Tuning a minibinder against a Chloroflexota response regulator

The starting design is a 70-residue minibinder that lays its third strand along a strand of its target, a DNA-binding response regulator from Chloroflexota.

Target: MTPEPPLRVLIVAGDPLARAGLAALLADRPDCRLVGQVGEDEDLAAALALYRPDVVVWDWGWEAELPPSAAMADAFEDFPVVVLLSDTNHVREAWAAGARGLLSRRVAPAHLMTALRAVAGGLVVLDSDWADVLRPPEPLPFPPLIEALTPREPDVLQLLAQGLSNRAIAYRLDISQHTVKTHVNAIITKLGAQNRTEAAVRATQMGLTWL

Starting binder: SSRIVLPEAEGEEYRGRVAGVDLKILIFKVRFRDEVTGSEATFVVISRDNEASDDSVTAQLERIAEAVSR

Modelled complex:
């Protein structure tokens, strides 16, 4: 069995004090390597490309405004992201964005590290107080035939439901990541899900007998 | 020495057939307790690995918690 390498972590936080606090919490841990920090005025896409972290910790803190949709989408699609929140106001937004972890900003450092490792390993980890995001607001009827999956979408859905990333799906199906992203977004919409994790859960529950 | 202890895992299992492949999703609640500080956190954990079972995911989380406590 190979030794467990330090987890490569990128911190994203608009507030400099919060960013410094997170960095301090993680910097002294031998199980973690802080590969970088991204603040409000810095290019997140460039940092992700440069550092290629195992997991991103994103402090949404007390910010009233959510990050821009495009930058957020790139991070959540290509990397597992754990979002830290101070209250319930933005939980559904973070979930809809595709967060693989939703944790309180008050989480103890040991529990944060446990969650980061789990998320980097392919699990989704939610503070139990916010697990209601998994409950769909209302069951949606199956869409009419005109909204049925296209011929490619069952192949994408199968791999998505197994937990593969867009990159892994693209490699497996020999198509571009951009094409996978388009299919994944369409599938999420057709299943009435908020994100790909919820889409996988709904597809498995339904057994997708109409495919 | 100090470590995080997993007191219990309890959950739901979803099975379905998607595009000809049998799939499994586990959703379960886990409580972590740091024996040194007494700090507790309760998480809901989702696994989409077809080979996963409650025992195998719990073992994974135990190994992670042990590694983190070092």
């Amino acid at each position: 069995m190979t030794p467990e390498p330090p987890l490569r972590v990128l911190i994203v936080a608009g507030d400099p004090l919060a960013r410094a606090g997170l960095a301090a919490l993680l910097a002294d841990r031998p199980d973690c390597r802080l590969v970088g920090q991204v603040g409000e005025d810095e290019d997140l896409a460039a940092a992700l490309a440069l550092y290629r972290p195992d997991v991103v910790v994103w402090d949404w803190g007390w910010e009233a405004e959510l990050p821009p949709s495009a930058a957020m989408a790139d991070a959540f699609e290509d990397f597992p992201v754990v979002v830290l929140l101070s209250d319930t106001n933005h939980v559904r937004e973070a979930w809809a964005a595709g967060a693989r972890g939703l944790l309180s900003r008050r989480v103890a450092p040991a529990h944060l590290m446990t969650a980061l490792r789990a998320v980097a390993g392919g699990l989704v980890v939610l503070d139990s107080d916010w697990a209601d995001v998994l409950r769909p607001p209302e069951p949606l009827p199956f869409p009419p035939l005109i909204e049925a999956l296209t011929p490619r979408e069952p192949d994408v859905l199968q791999l998505l439901a197994q937990g593969l990333s867009n990159r892994a799906i693209a490699y497996r199906l020999d198509i571009s990541q951009h094409t996978v992203k388009t299919h994944v977004n369409a599938i999420i919409t057709k299943l009435g899900a908020q994100n790909r994790t919820e889409a996988a859960v709904r597809a498995t529950q339904m057994g997708l007998t109409w495919l | 020495s100090s470590r995080i202890v997993l007191p219990e895992a309890e959950g739901e299992e979803y099975r379905g057939r998607v595009a000809g492949v049998d799939l499994k999703i586990l959703i379960f609640k886990v409580r972590f307790r740091d024996e040194v500080t007494g700090s507790e956190a309760t998480f809901v954990v989702i696994s989409r690995d077809n080979e996963a079972s409650d025992d195998s995911v719990t073992a994974q989380l135990e190994r992670i918690a042990e590694a983190v406590s070092r």

Binder T42, V44 and I46 make backbone hydrogen bonds with target S128, L126 and V124. The binder's helix rests on target A110 to A118, while its first two strands cover target helices around L157 and T204. All structures and outcomes here are computed, and none has been tested by experiment. Each variant applies its swaps to the current lead, the best binder so far.

1. Imagine the starting design with Y14E, F43M and L61I: how would its affinity compare? It is predicted to be far lower. In the third strand, M43 keeps target L103 and V125 and gains H111, but loses L126 and D127. Binder I61 lets go of target L123, while E14 still touches target Q205. Thinner hydrophobic packing may be responsible, though no single swap can be blamed.

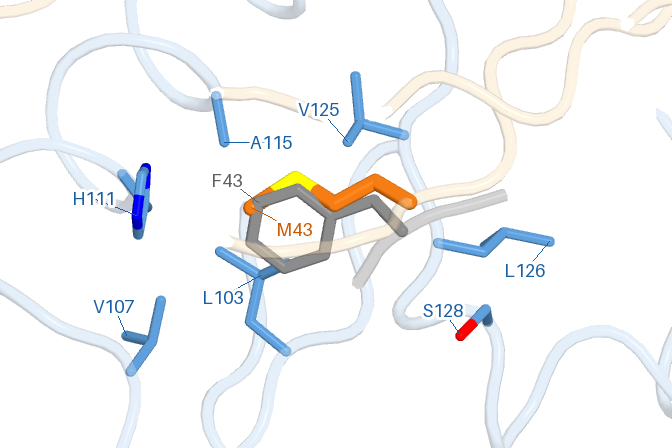
F43M near target L103, H111 and V125, with the old side chain gray, the new one orange and target residues blue. Only one of the repeated predictions is pictured each time, with dashes for its possible hydrogen bonds; only those that persist from model to model count as bonds in the text.

2. Is R48Q worth ordering for tighter binding? The prediction is about the same, so the lead stays. This loop arginine sits near the like charges of target R100 and R196. Glutamine instead hydrogen-bonds to target R100 and the backbone of L160 and A161. However, binder I64 loses its packing on the target helix, which may cancel the benefit.

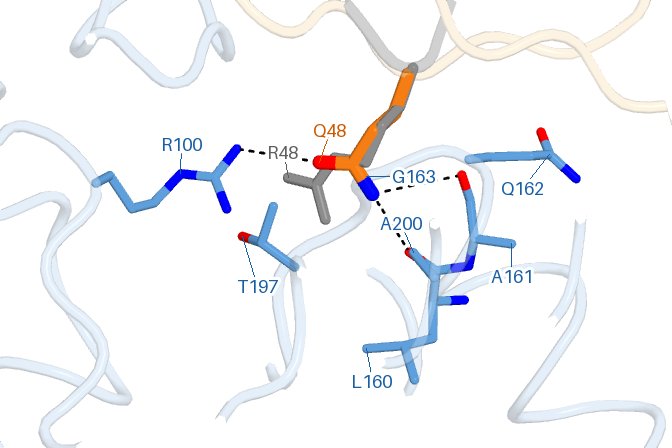
R48Q with target R100, L160 and A161.

3. What is the verdict on I25F, R48P and V68S? Detrimental, as modelled. Binder F25 keeps target V201 and T204 but loses A200, and P48 lies against target Q162 and G163. At the helix end, S68 trades target R29, A110 and M113 for T114. Any of these changes could contribute.

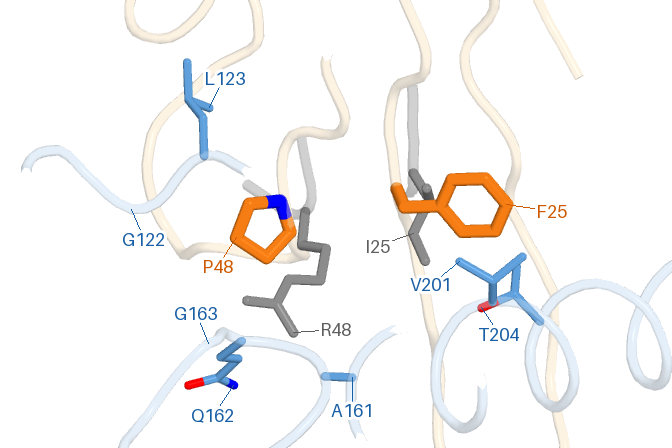
R48P and I25F with target Q162, G163, V201 and T204.

4. If E40G were the only change, would binding stay the same? No, it is expected to decrease. Both residues merely graze target H111, yet the pose shifts and binder I25 loses target A200. Glycine's flexibility may loosen the third strand.

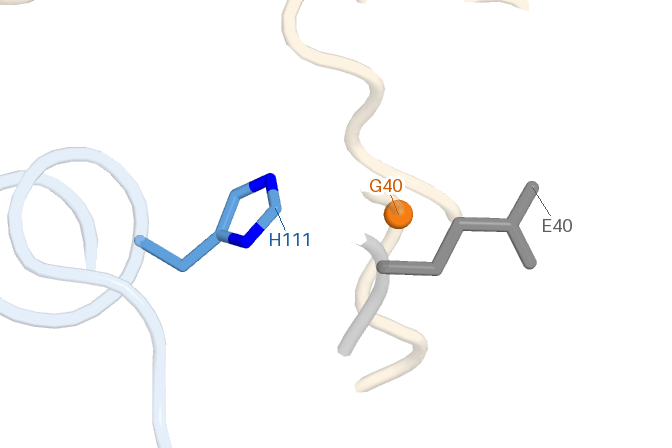
E40G beside target H111.

5. Up, down or flat: where does R48S take binding? Up, in the prediction, and this variant becomes the current lead. Serine sheds the repulsion from target R100 and R196, nestles against target A161 and hydrogen-bonds to its backbone. Binder L23 also gains target T204. Since glutamine removed the charge without a net gain, serine's small size probably matters too.

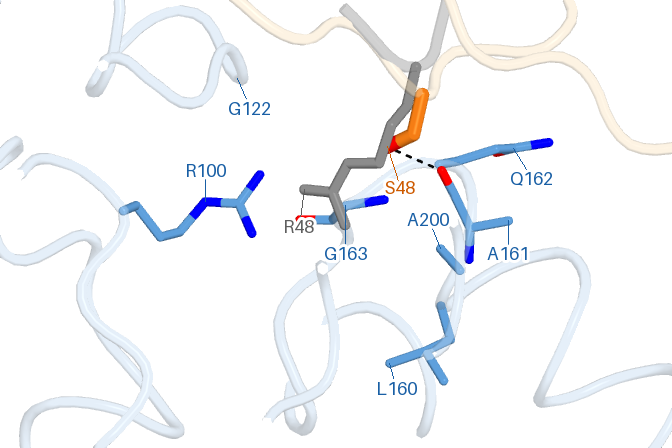
R48S with target R100, A161 and Q162.

6. Is V44I an improvement? No, predicted binding is neither better nor worse, and the swap is set aside. Isoleucine keeps the backbone bond to target L126 and the packing on S128, but loses A131. Both side chains are beta-branched and suit a strand, which may explain the tolerance.

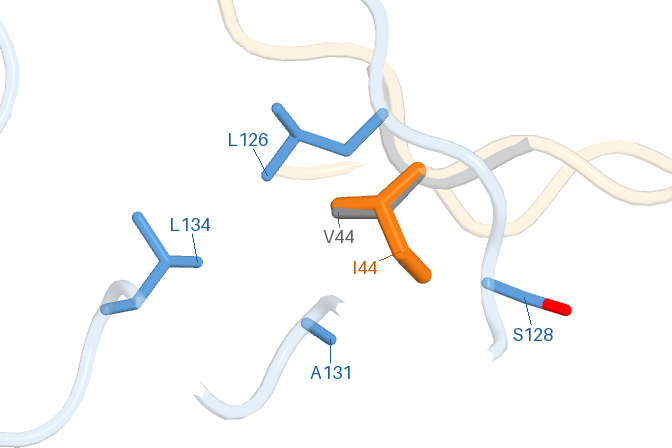
V44I among target L126, S128 and A131.

7. How would affinity compare in a version differing only by V68E? The computed affinity is lower. Glutamate forms a salt bridge with target R29, but also approaches negatively charged D31 and gives up valine's contact with A110. Repulsion and lost packing seem to outweigh the new ion pair.

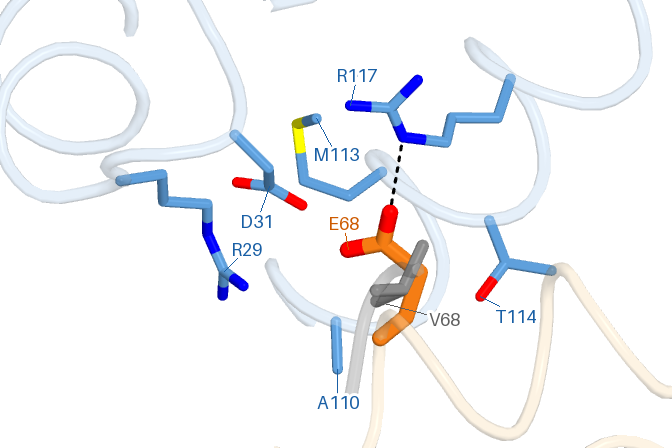
V68E with target R29, D31 and A110.

8. Would an A41T variant bind better or worse? Far worse, by prediction. Threonine keeps alanine's contact with target H111 and adds a hydrogen bond to it, but binder F43 loses target L126. The larger side chain may disturb how the third strand sits.

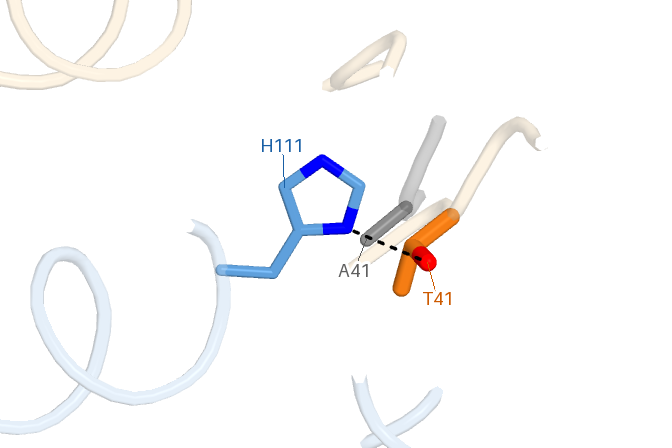
A41T against target H111.

9. And the verdict on R15I? It is modelled as strongly detrimental. Old and new side chains in the first strand only brush target T204 and L208, so the contacts do not explain the drop.

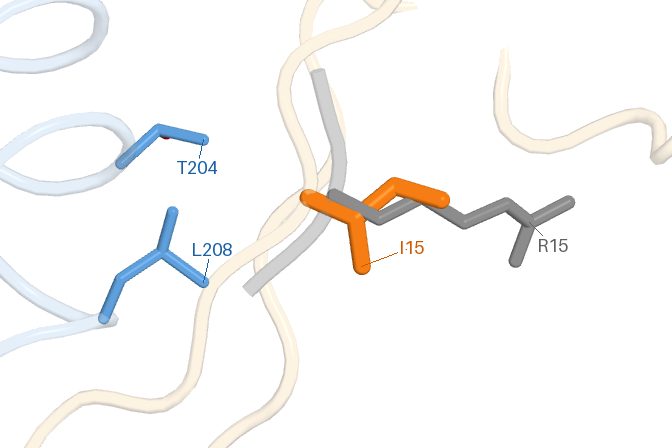
R15I near target T204 and L208.

10. Would binding hold steady with F32S, R33Y and Q60A? No, it is predicted to fall sharply. In the second strand, S32 replaces aromatic packing on target T114 with a hydrogen bond to H111, and position 33 stays peripheral. In the helix, A60 loses glutamine's bond to the target G121 backbone and most of its contact with L123. Their separate costs are unknown.

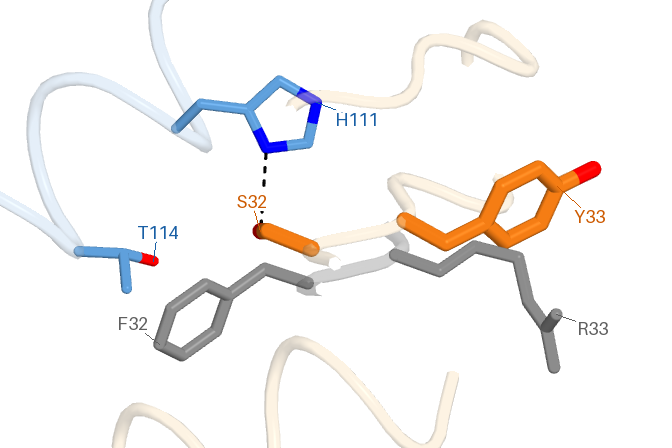
F32S and R33Y near target H111 and T114.

11. Do L23A, I64V and R70H send binding up, down or leave it flat? Far down, in the model. Binder A23 retreats from target A203 and T204, V64 leaves target T114, R117 and A118, and H70 makes only glancing contact. The pose shifts, plausibly because two hydrophobic anchors shrink at once.

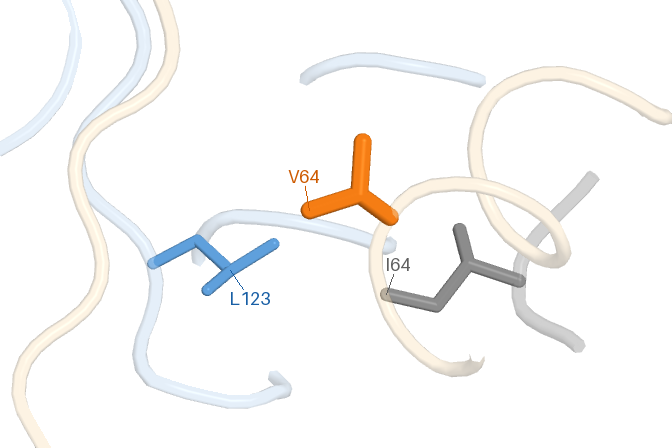
I64V near target L123, with the old binder laid onto the new pose.

12. Does A67P improve binding? No, a regression is predicted. Alanine touches target R117, whereas proline has no stable partner, and neighboring binder V68 loses target R29 and A110. Proline lacks a backbone NH and probably distorts the end of the helix.

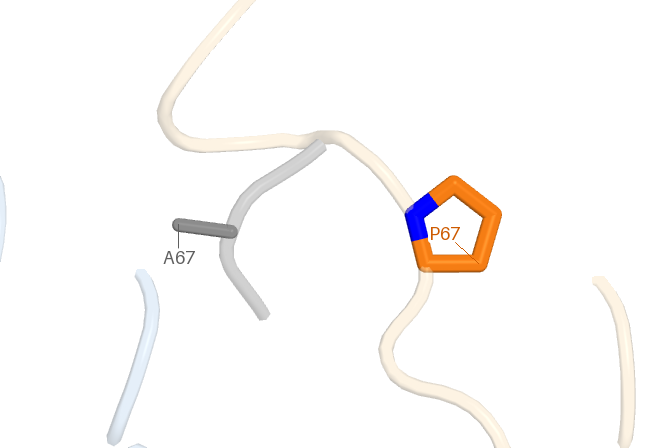
A67P, with the old binder laid onto the new pose and no target residue close enough to draw.

13. Picture the lead with only R33Q changed: what happens to affinity? The expected affinity is much lower. Either residue hardly reaches target H111. Farther away, binder I4, L23 and Q60 lose target A110, T204 and G121 respectively, but the local contacts do not reveal why.

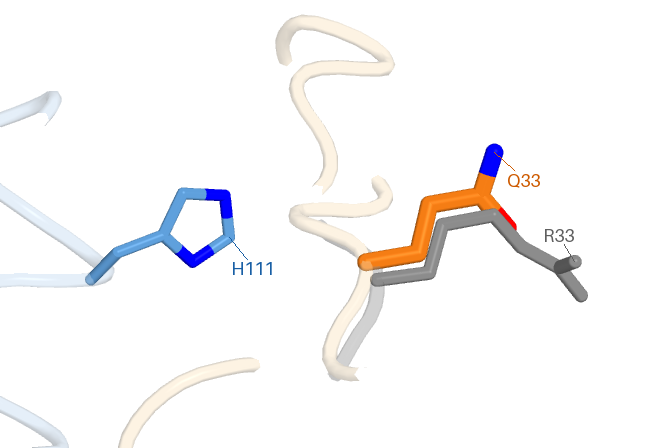
R33Q beside target H111.

14. Would a variant with L23I, I25V and V44I be a better or worse one to order? Better, as predicted, and all three swaps enter the current lead. Binder I23 keeps target A203 and exchanges T204 for L157 and A200, while V25 retains target A200, V201 and T204. Binder V18 and V21 gain target L191 and L157 respectively, and I44 keeps its strand pairing. V44I alone was neutral, so the benefit probably involves the second strand fitting more closely against this hydrophobic patch.

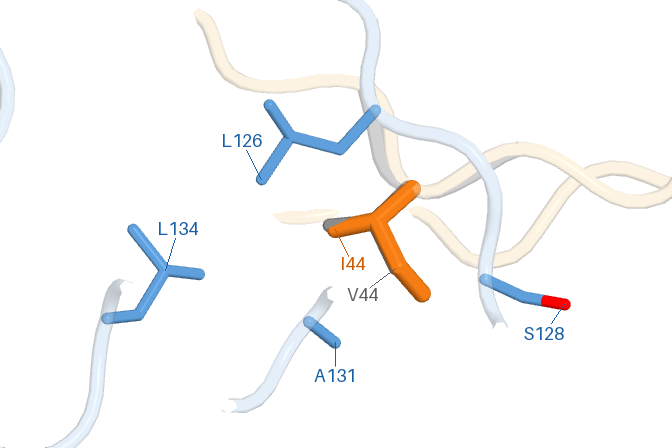
V44I with target L126, S128, A131 and L134.

15. What verdict do Y14N, V45Y and A67D earn? Strongly detrimental, in the prediction. Binder N14 moves from target T204 to M206, bulky Y45 leaves target L123 for A118 and V125, and D67 scarcely touches target R117 despite the opposite charge. Binder S39 also loses its bonds to target H111. Crowding at the paired strand is one possible cause.

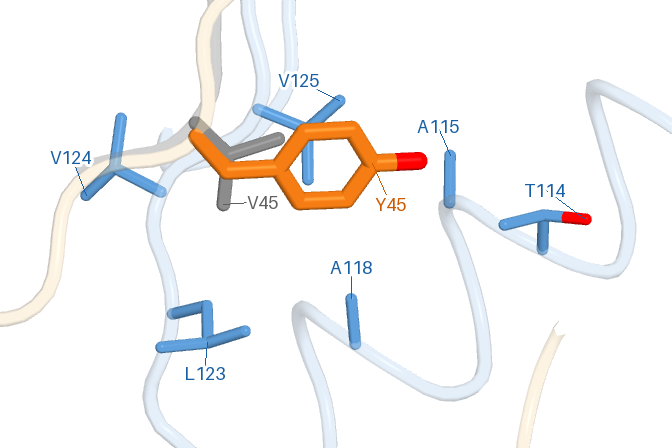
V45Y among target A118, L123 and V125.

16. Would binding be unchanged by I23F, R33Q and I64K? No, a large decrease is computed. Binder F23 keeps isoleucine's partners and adds target A161, but K64 abandons target T114, R117 and A118 for L123. Q33 remains at the margin. R33Q alone was costly on the previous lead, so the other swaps cannot be judged separately.

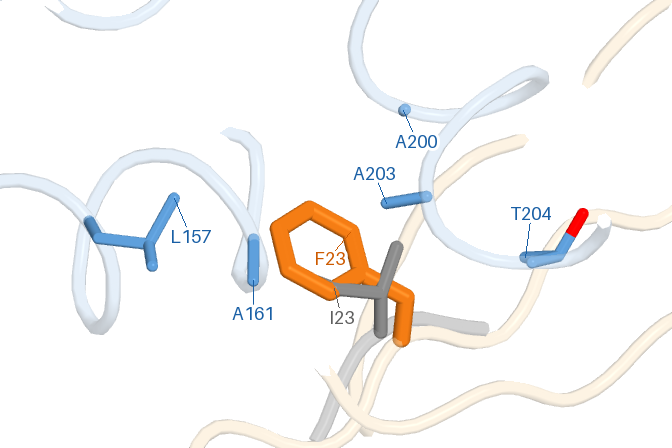
I23F among target L157, A161, A200 and A203.

17. Is binding up, down or flat with I46V? Flat, as modelled, and the lead keeps isoleucine. Valine loses packing on target V124 but preserves the backbone bond to it, along with contacts to target L134 and T197. That appears to be enough.

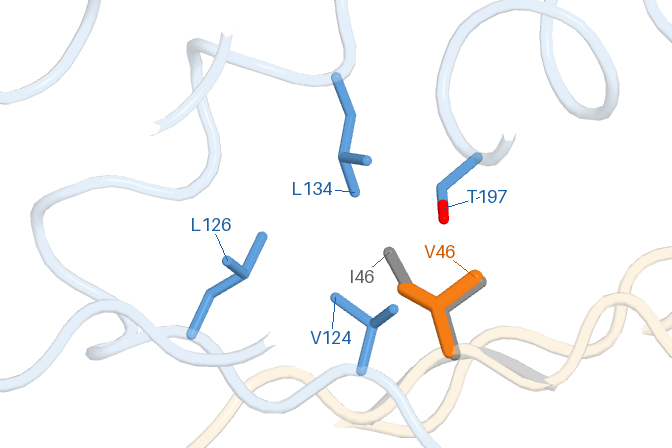
I46V with target V124, L134 and T197.

18. Does F32T count as an improvement? No, it is a large predicted regression. Threonine hydrogen-bonds to target H111 but gives up phenylalanine's packing on T114. Binder Q60, I64 and V68 lose contacts with target G121, R117 and R29 respectively, suggesting that the ring also helps seat the binder's helix.

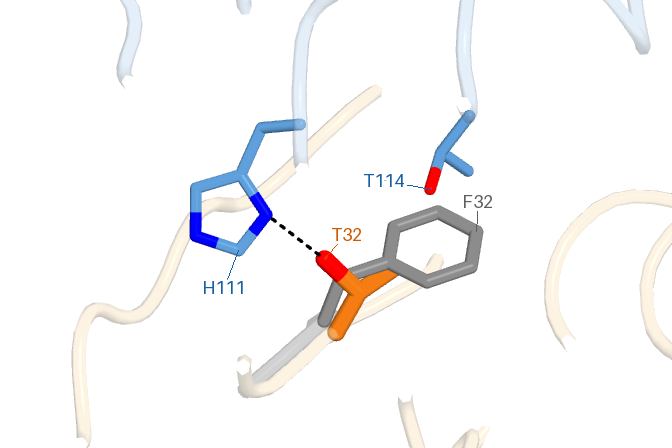
F32T near target H111 and T114.

The best design overall is variant 14, which carries L23I, I25V, V44I and R48S. It has a confidently modelled interface and is predicted to bind far better than the start.

Final binder: SSRIVLPEAEGEEYRGRVAGVDIKVLIFKVRFRDEVTGSEATFIVISSDNEASDDSVTAQLERIAEAVSR

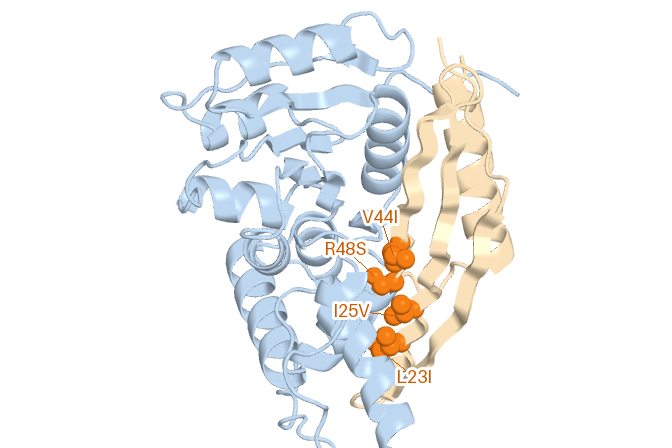
The final complex, with the target pale blue, the binder pale orange and the changed side chains as orange spheres.

For this target, the predictions favor a binder strand paired with target V124 to S128 through binder positions 42, 44 and 46. Valine or isoleucine serves at 44 and 46, and alanine is preferred to threonine at 41. F43 and V45 belong to the best design, though their replacements were tested only alongside other swaps.

On one flank, the predictions favor compact branched hydrophobes at binder 23 and 25, facing target L157 and A200 to T204, with a small, uncharged serine at 48 near target A161. On the other, they favor phenylalanine at binder 32 against target T114, and an unbroken helix presenting Q60, I64, A67 and V68.

The modelled results argue against trading hydrophobic packing for a lone hydrogen bond or salt bridge, placing an acid near target D31, or putting glycine at binder 40 or proline at 67. They also favor keeping binder R15 and R33, although both barely reach the target.